The target is a putative pre-16S rRNA nuclease from the Microgenomates group.

Target sequence: MKYLGIDFGLRRVGLATSDGELASPLKIIEGKNLKELIKKVLEESMGFDRIVVGMPEGKTGKMVNGFINNLKKHGLEVVEADETLSSREAQSIAVISGVSRKKRKFNDDKAAAIILQNYLDTL

Starting nanobody, numbered sequentially along the chain: EVQLVESGGGLVQAGESLRLSCAASGSISGASRVGWYRQPPGKQREGVAAIFGDDITVYAESVKGRFAISKANAKNTVYLQMNSLRPEDTAVYYCKVYIEGESYWGQGTQVTVSS

A model of the two together, with the target as the first chain:
Amino acid sequence: MKYLGIDFGLRRVGLATSDGELASPLKIIEGKNLKELIKKVLEESMGFDRIVVGMPEGKTGKMVNGFINNLKKHGLEVVEADETLSSREAQSIAVISGVSRKKRKFNDDKAAAIILQNYLDTL
Amino acid sequence: EVQLVESGGGLVQAGESLRLSCAASGSISGASRVGWYRQPPGKQREGVAAIFGDDITVYAESVKGRFAISKANAKNTVYLQMNSLRPEDTAVYYCKVYIEGESYWGQGTQVTVSS
């Protein structure tokens, strides 16, 4: 079973991949608007069996719910995962590795990998 | 339950074209997703092309501009037109349809492209 991890953002989406054991960063995709982002996510999702989306709390969570519902409408199997700890973990790993503060803003694919790994560890 | 049968595979030379067909045993007009997937020798299955609903068509980067997916709802058939074939397109090609929360796979058709 192939898994796609997603750290959703309004302008950028972080992606991660796994065959079921180890999650790894895949790429960061960008879009000018939500429609373009969704089309790019659908393209990347074709080879995956399950989509794992990080779910933040609050107003951002409501926007992510809209994104998730759109993916489910298109026939993707989507599960939700808590994003808050995964974002902090990604930033901590970037700090330890010496990644600059600007590059920490571009760690969306690492955050997606942590989201996906935490999900896989619960199976 | 929907059964899917692929056809149109075979052995061709690089640069040639093939058209794959996927015949469904039931209506596909309500499908939220129809698609073509392939499994190259010794590799995992990968997405090739898909139609989401009736309006969003996506392709793998490796086939953009060469392959075209379509569906004929009246014929319950999904097509993949494959132009400018390359040896790396060699794979077993599978059809997939997602209807009413269920997904269905075909048995696959072999495509072999020799250089």

All structures and outcomes here are computed rather than measured, with each effect judged by comparing predicted interfaces.

The first candidate carries F52Y and V58T, and its predicted grip on the target loosens sharply. In the starting binder's CDR2, Phe52 rests against target Leu42 and His74, while Val58 lies on target Lys39, Glu43 and Met46. Each substitution brings a hydroxyl to a nonpolar side chain, but the candidate has no reliable placement on the target, so contacts cannot explain the loss. The starting design remains the incumbent, the best design so far.

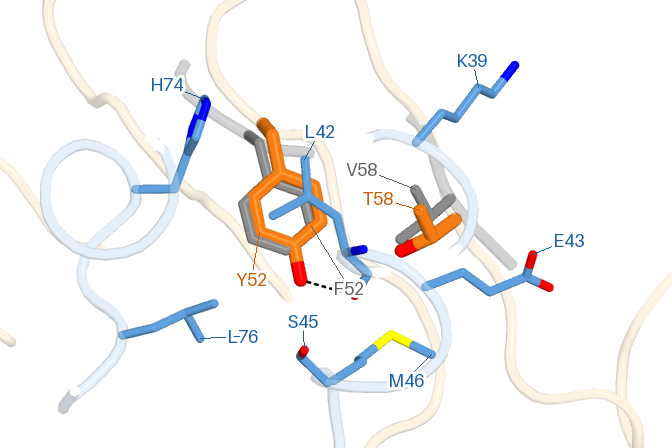
F52Y and V58T near target Leu42, Glu43, Met46 and His74, with old side chains gray, new ones orange and target residues blue. Only one of the repeated predictions is pictured each time, with dashes for its possible hydrogen bonds; a bond that most other predictions lack is treated as absent in the text.

Think of S32Q, A50F and F52L together as a large downgrade to predicted binding. Binder Ser32 only grazes the target, but Ala50 sits against target Met46. No dependable complex emerges. A phenyl ring may not fit where a methyl did, and the binder also gives up its aromatic ring at 52.

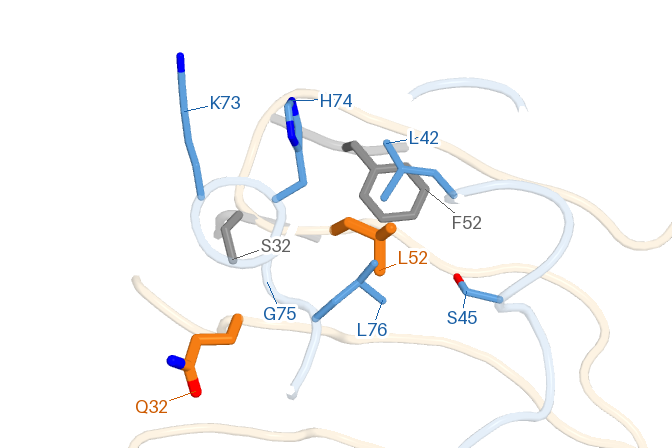
F52L and S32Q beside target Leu42, Lys73, His74 and Gly75.

The binder is next changed by R33W, F52M and Y98P, and what follows is a predicted impairment of binding. Its Arg33 brushes the target, and its Tyr98, in CDR3, leans on target Gly75. The new arrangement is uncertain, though losing two contacting rings could matter, as could proline's constraint on the backbone.

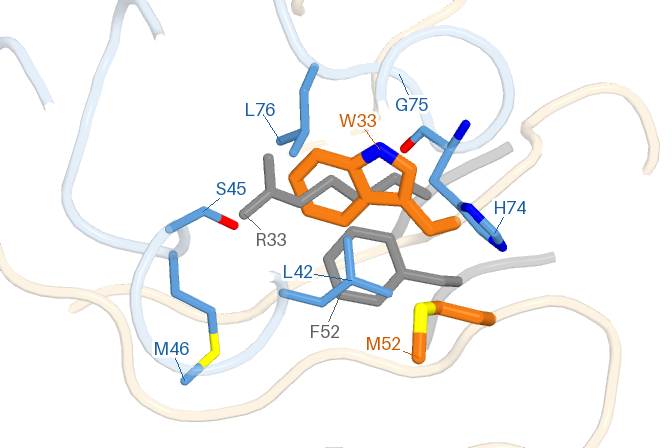
F52M and R33W, overlaid on the incumbent's pose, near target Leu42, Met46 and His74.

Predicted affinity for the V58P and Y59I candidate goes down. Binder Val58 lies along a target helix, while its neighbour Tyr59 just reaches target Glu43 and Met46. Proline removes a backbone NH and may distort this binder strand, but there is no trustworthy pose to check that against.

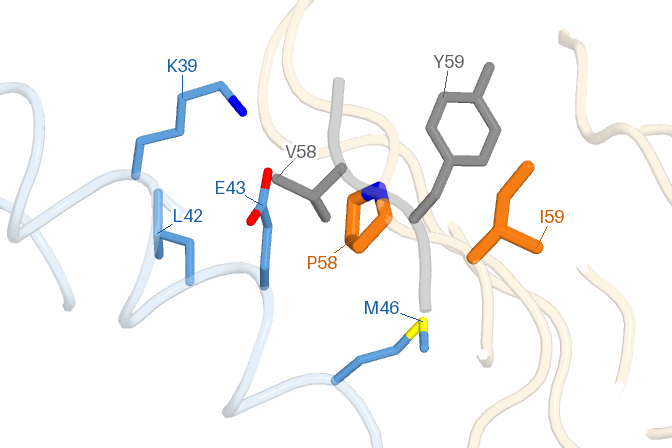
V58P and Y59I facing target Lys39, Leu42, Glu43 and Met46.

S32T, I56Y and V58H, when placed in the incumbent, shift modelled binding very unfavorably. The binder's Ile56 touches target Leu42, and its Val58 meets the same helix. Two rings may be too bulky to replace these compact, branched side chains, although their own contacts are unresolved.

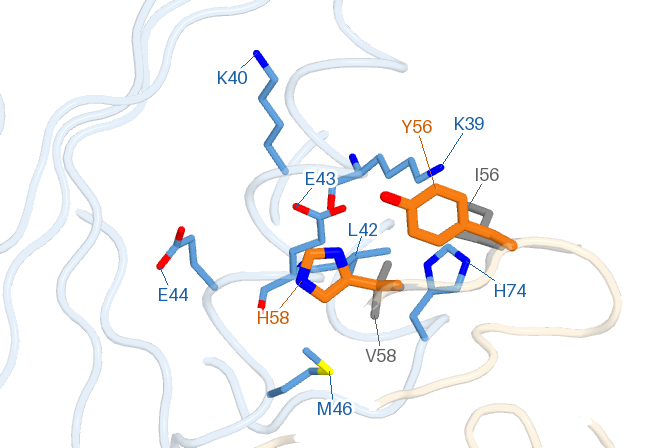
V58H and I56Y, laid onto the incumbent's pose, with target Lys39, Leu42, Glu43 and Met46.

On this prediction, I56R with T57K would make binding much weaker. The binder trades Ile56, its hydrophobic partner for target Leu42, for a charge, and adds another where Thr57 skims target Lys39. Repulsion from that lysine and poorer packing are both plausible, with no settled complex to distinguish them.

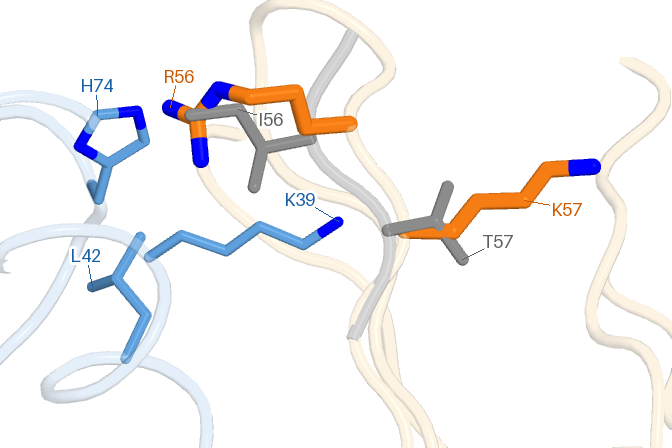
I56R and T57K, superimposed on the incumbent's pose, near target Lys39, Leu42 and His74.

With F52A, I56L and Y98L, the computed grip loosens greatly, and no convincing binding mode remains. Alanine removes the binder ring that spans target Leu42 and His74, while the leucines reshape side chains that meet target Leu42 and Gly75. Lost packing is a reasonable guess, but no single substitution can be blamed.

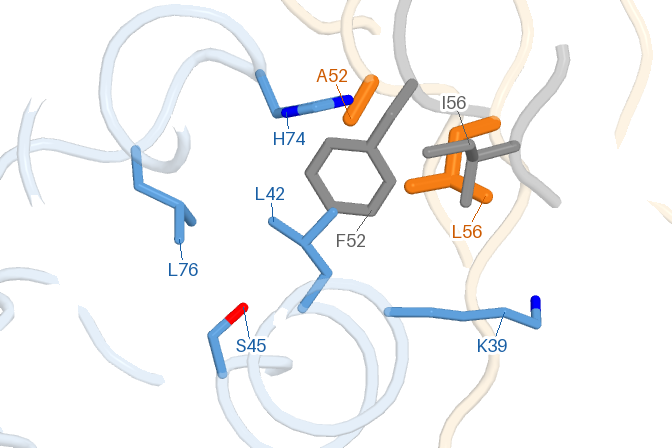
I56L and F52A beside target Lys39, Leu42 and His74.

Think of S32Y, T57Y and Y59K as a steep downgrade in expected binding. All three original binder residues make only glancing contact, Ser32 with target Lys73, His74 and Gly75. Such light contact does not guarantee room for a tyrosine, but the candidate's position is too uncertain to identify a cause.

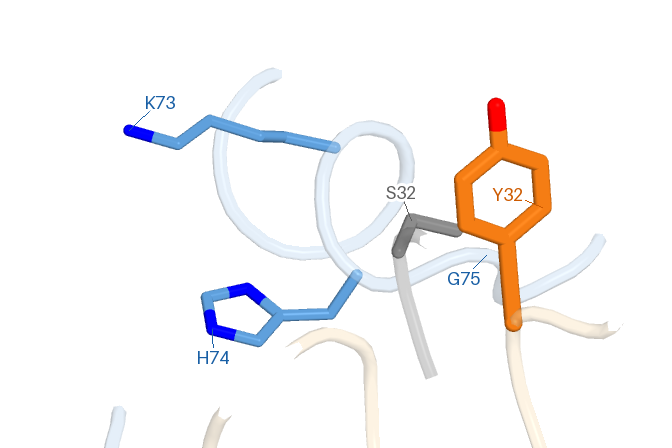
S32Y next to target Lys73, His74 and Gly75.

Changing the binder by F52W, Y59L and Y98H brings a severe predicted impairment. Tryptophan may be too large for the place binder Phe52 occupies against target Leu42 and His74. That is tentative, since the complex is poorly defined and the binder ring on target Gly75 changes too.

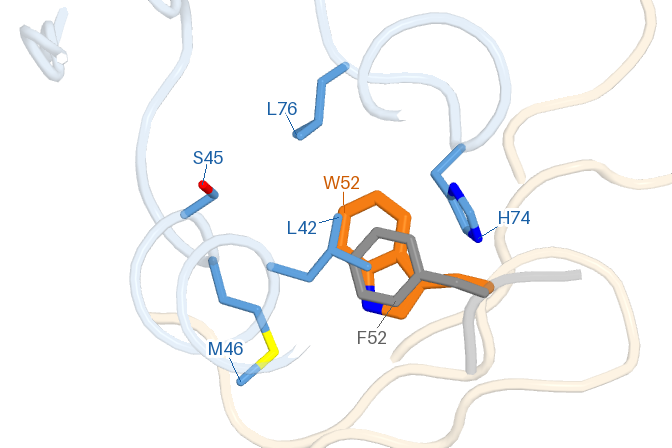
F52W among target Leu42, Met46, His74 and Leu76.

Predicted affinity for the F52Y and D54L candidate goes up. Binder Tyr52 keeps the packing on target Leu42 and His74, adds target Leu76, and hydrogen-bonds to the target backbone at Leu42 and Met46. Where binder Asp54 had no lasting contact, Leu54 lies against target Lys73 and His74, whose methylene chain and ring can both accept nonpolar packing. In CDR1, Ser32 settles onto target Gly75, and Arg33 bonds to the backbone of target Ser45 and Phe48.

F52Y also appeared in the first candidate, so its accompanying substitution evidently matters, and neither change here can take sole credit. This candidate becomes the incumbent.

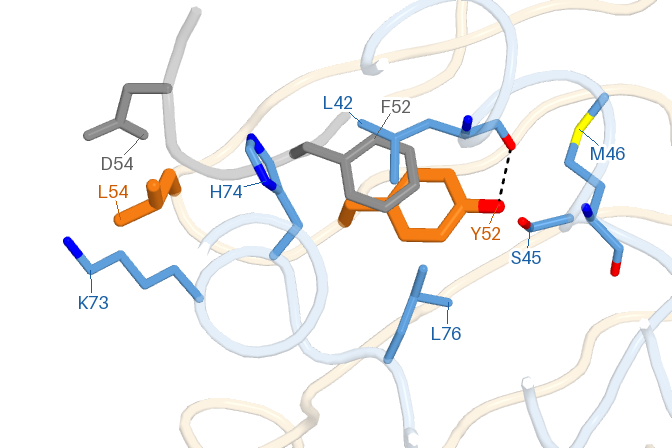
F52Y and D54L with target Leu42, Met46, Lys73, His74 and Leu76.

R33K and G53D, placed in this new incumbent, shift predicted binding far in the unfavorable direction, leaving no credible pose. Lysine keeps the charge of binder Arg33 but lacks the branched guanidinium that suits bridging two backbone sites. Binder Gly53 makes a main-chain hydrogen bond with the backbone of target His74, and a carboxylate may be costly to bury there.

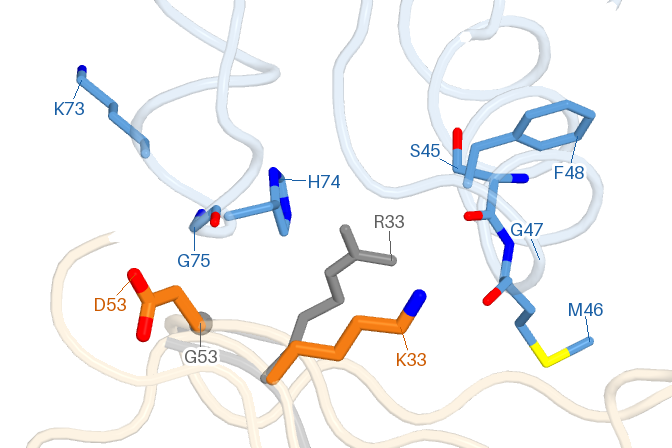
R33K and G53D, overlaid on the incumbent's pose, near target Ser45, Phe48 and His74.

By this prediction, S32N, G53L and V58T would make binding far weaker. In the incumbent, Ser32 touches target Gly75, Gly53 bonds to target His74, and Val58 covers target Lys39, Leu42, Glu43 and Met46. The candidate cannot be placed with confidence, and these contacts alone do not explain why. The incumbent stands.

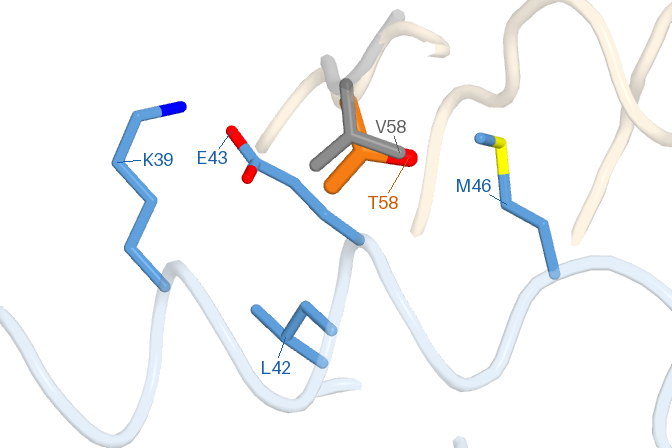
V58T opposite target Lys39, Leu42, Glu43 and Met46.

The modelled grip of the D55G, V58T and E102G candidate tightens. Binder Thr58 keeps valine's contacts with target Leu42 and Glu43 but loses Lys39 and Met46, while binder Ile56 picks up target Lys39. Binder positions 55 and 102 make no persistent contact before or after, so the gain has no clear explanation at the interface. The glycines may relax their loops, or shedding two negative charges may help. All three substitutions are carried forward.

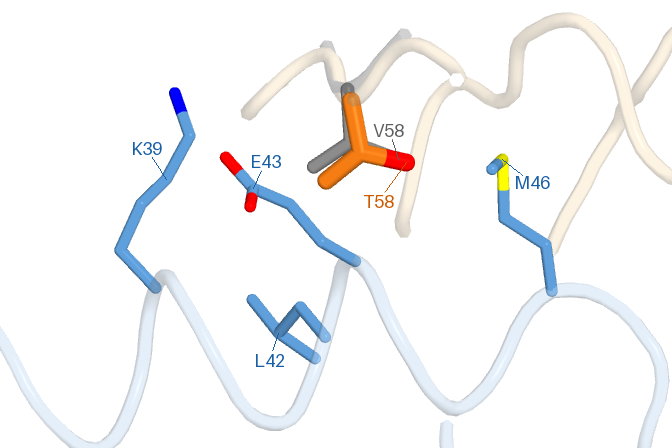
V58T alongside target Lys39, Leu42, Glu43 and Met46.

Think of S32N, G53L and T57K as an upgrade to predicted binding. Binder Leu53 preserves the main-chain bond to target His74 and adds packing on target His74 and Gly75, a plausible source of the gain. Binder Asn32 touches target Gly75 as serine did, while Lys57 loses the hydrogen bond that the Thr57 backbone made to target Lys39.

This candidate becomes the incumbent. It contains S32N, G53L and V58T, the very trio that fared badly without D55G, T57K and E102G, which shows how much an outcome can depend on the surrounding sequence.

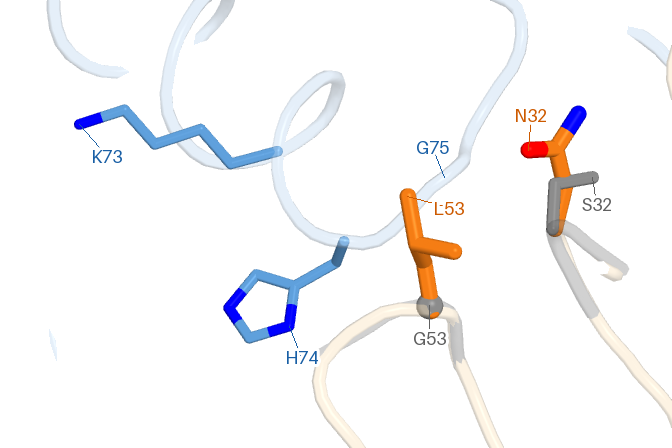
G53L and S32N beside target Lys73, His74 and Gly75.

The binder is then changed by L54V and I56V, and the predicted result is impaired binding. Its Leu54 reaches target Lys73 and His74, and its Ile56 reaches target Lys39, Leu42 and His74, whereas each valine retains only His74. The chemistry stays hydrophobic, so the shorter reach probably accounts for the loss. Neither substitution is kept.

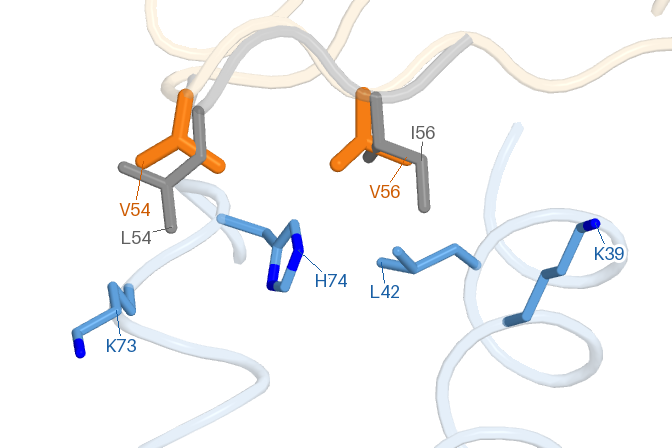
I56V and L54V near target Lys39, Leu42, Lys73 and His74.

Predicted affinity falls steeply with Y52Q and K57R. Binder Lys57 has no stable partner on the target, which directs suspicion toward position 52. Glutamine can form hydrogen bonds, but it lacks the ring that tyrosine lays against target Leu42, His74 and Leu76. No reliable structure is available to confirm this reading.

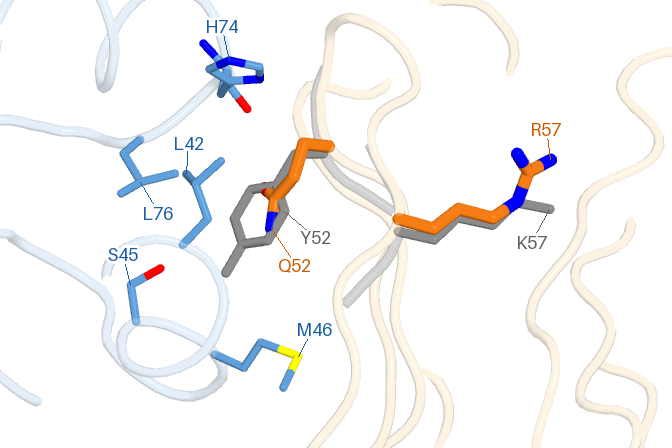
Y52Q and K57R with target Leu42, Met46, His74 and Leu76.

L54S, I56D and T58D, introduced into the incumbent, shift computed binding sharply for the worse. These binder positions together cover target Lys39, Leu42, Glu43, Met46, Lys73 and His74. The new contacts are undetermined, but small polar groups would probably sacrifice packing, and an aspartate at 58 could repel target Glu43.

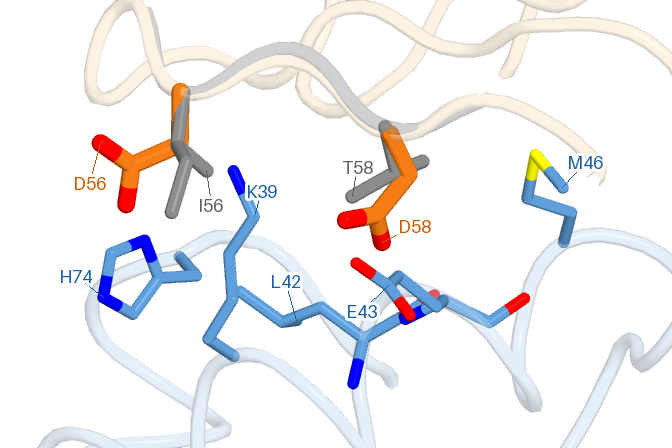
T58D and I56D, laid onto the incumbent's pose, facing target Lys39, Leu42, Glu43 and Met46.

On this prediction, R33F, I56A and Y59L would make binding much weaker, and the candidate finds no well-defined position. Binder Arg33 now bonds to the backbone of target Ser45, Met46 and Phe48, which a phenylalanine side chain cannot do. Alanine also removes most of binder Ile56. Either loss seems more consequential than replacing Tyr59, which scarcely reaches target Met46.

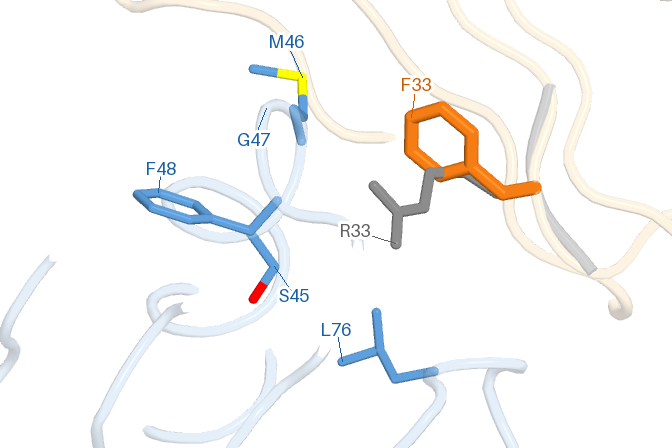
R33F, superimposed on the incumbent's pose, near target Ser45, Met46 and Phe48.

The predicted grip of the R33Y and L54Q candidate loosens drastically. A single tyrosine hydroxyl is unlikely to reproduce the binder arginine's spread of hydrogen bonds, and glutamine puts a polar amide where leucine meets target Lys73 and His74. With the pose uncertain, either could be responsible, and the incumbent is retained.

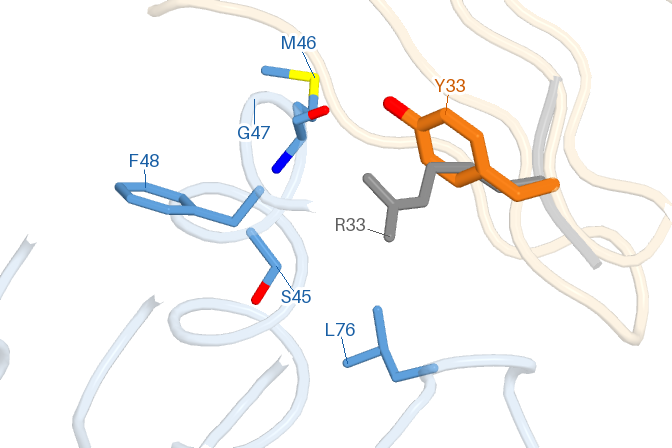
R33Y, overlaid on the incumbent's pose, beside target Ser45, Met46 and Phe48.

The best design overall carries S32N, F52Y, G53L, D54L, D55G, T57K, V58T and E102G. Its interface is confidently modelled, and its predicted binding is far better than that of the starting nanobody.

Final sequence: EVQLVESGGGLVQAGESLRLSCAASGSISGANRVGWYRQPPGKQREGVAAIYLLGIKTYAESVKGRFAISKANAKNTVYLQMNSLRPEDTAVYYCKVYIEGGSYWGQGTQVTVSS

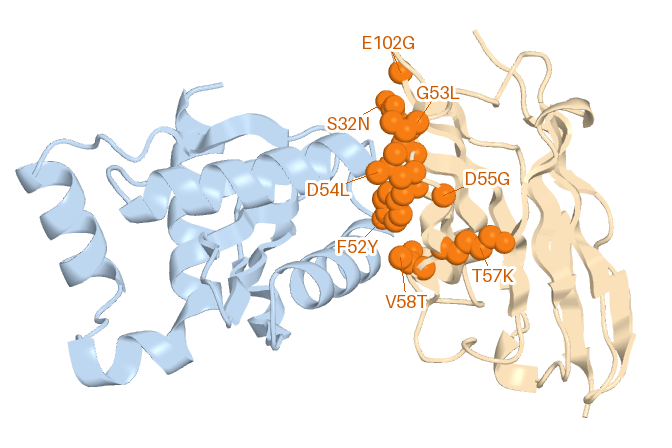
The whole final complex, with the target pale blue, the binder pale orange and side chains that differ from the start as orange spheres.

Against this target, the predictions favor a CDR2 that covers the helical surface around target Leu42, Met46 and His74 with mostly nonpolar side chains. At binder position 52 they favor tyrosine, which combines ring packing with hydrogen bonds to the target backbone. Around it sit leucines at 53 and 54, an isoleucine with sufficient reach at 56, a small alanine at 50 and a compact, uncharged threonine at 58.

They also favor polar partners for the target's backbone and acidic groups. Binder Arg33 bonds to the backbone of target Ser45, Met46 and Phe48, while neighbouring Asn32 rests on target Gly75. From the framework, Tyr37 bonds to the backbone of target Met46, and Lys64 forms a salt bridge with target Glu43. From CDR3, Lys96 and Tyr98 engage target Asp49, with Tyr98 also bonding to the backbone of target Phe48. Binder positions 37, 64 and 96 are never varied, so their importance is inferred from contacts alone.

The predictions disfavor candidates that replace binder Arg33 or Tyr98, remove or enlarge the ring at 52, shorten the hydrophobic side chains at 54 and 56, or put charge at 53, 56 or 58. Because every candidate combines substitutions, these preferences describe combinations, and a substitution from a poorly ranked candidate can still belong in a better one.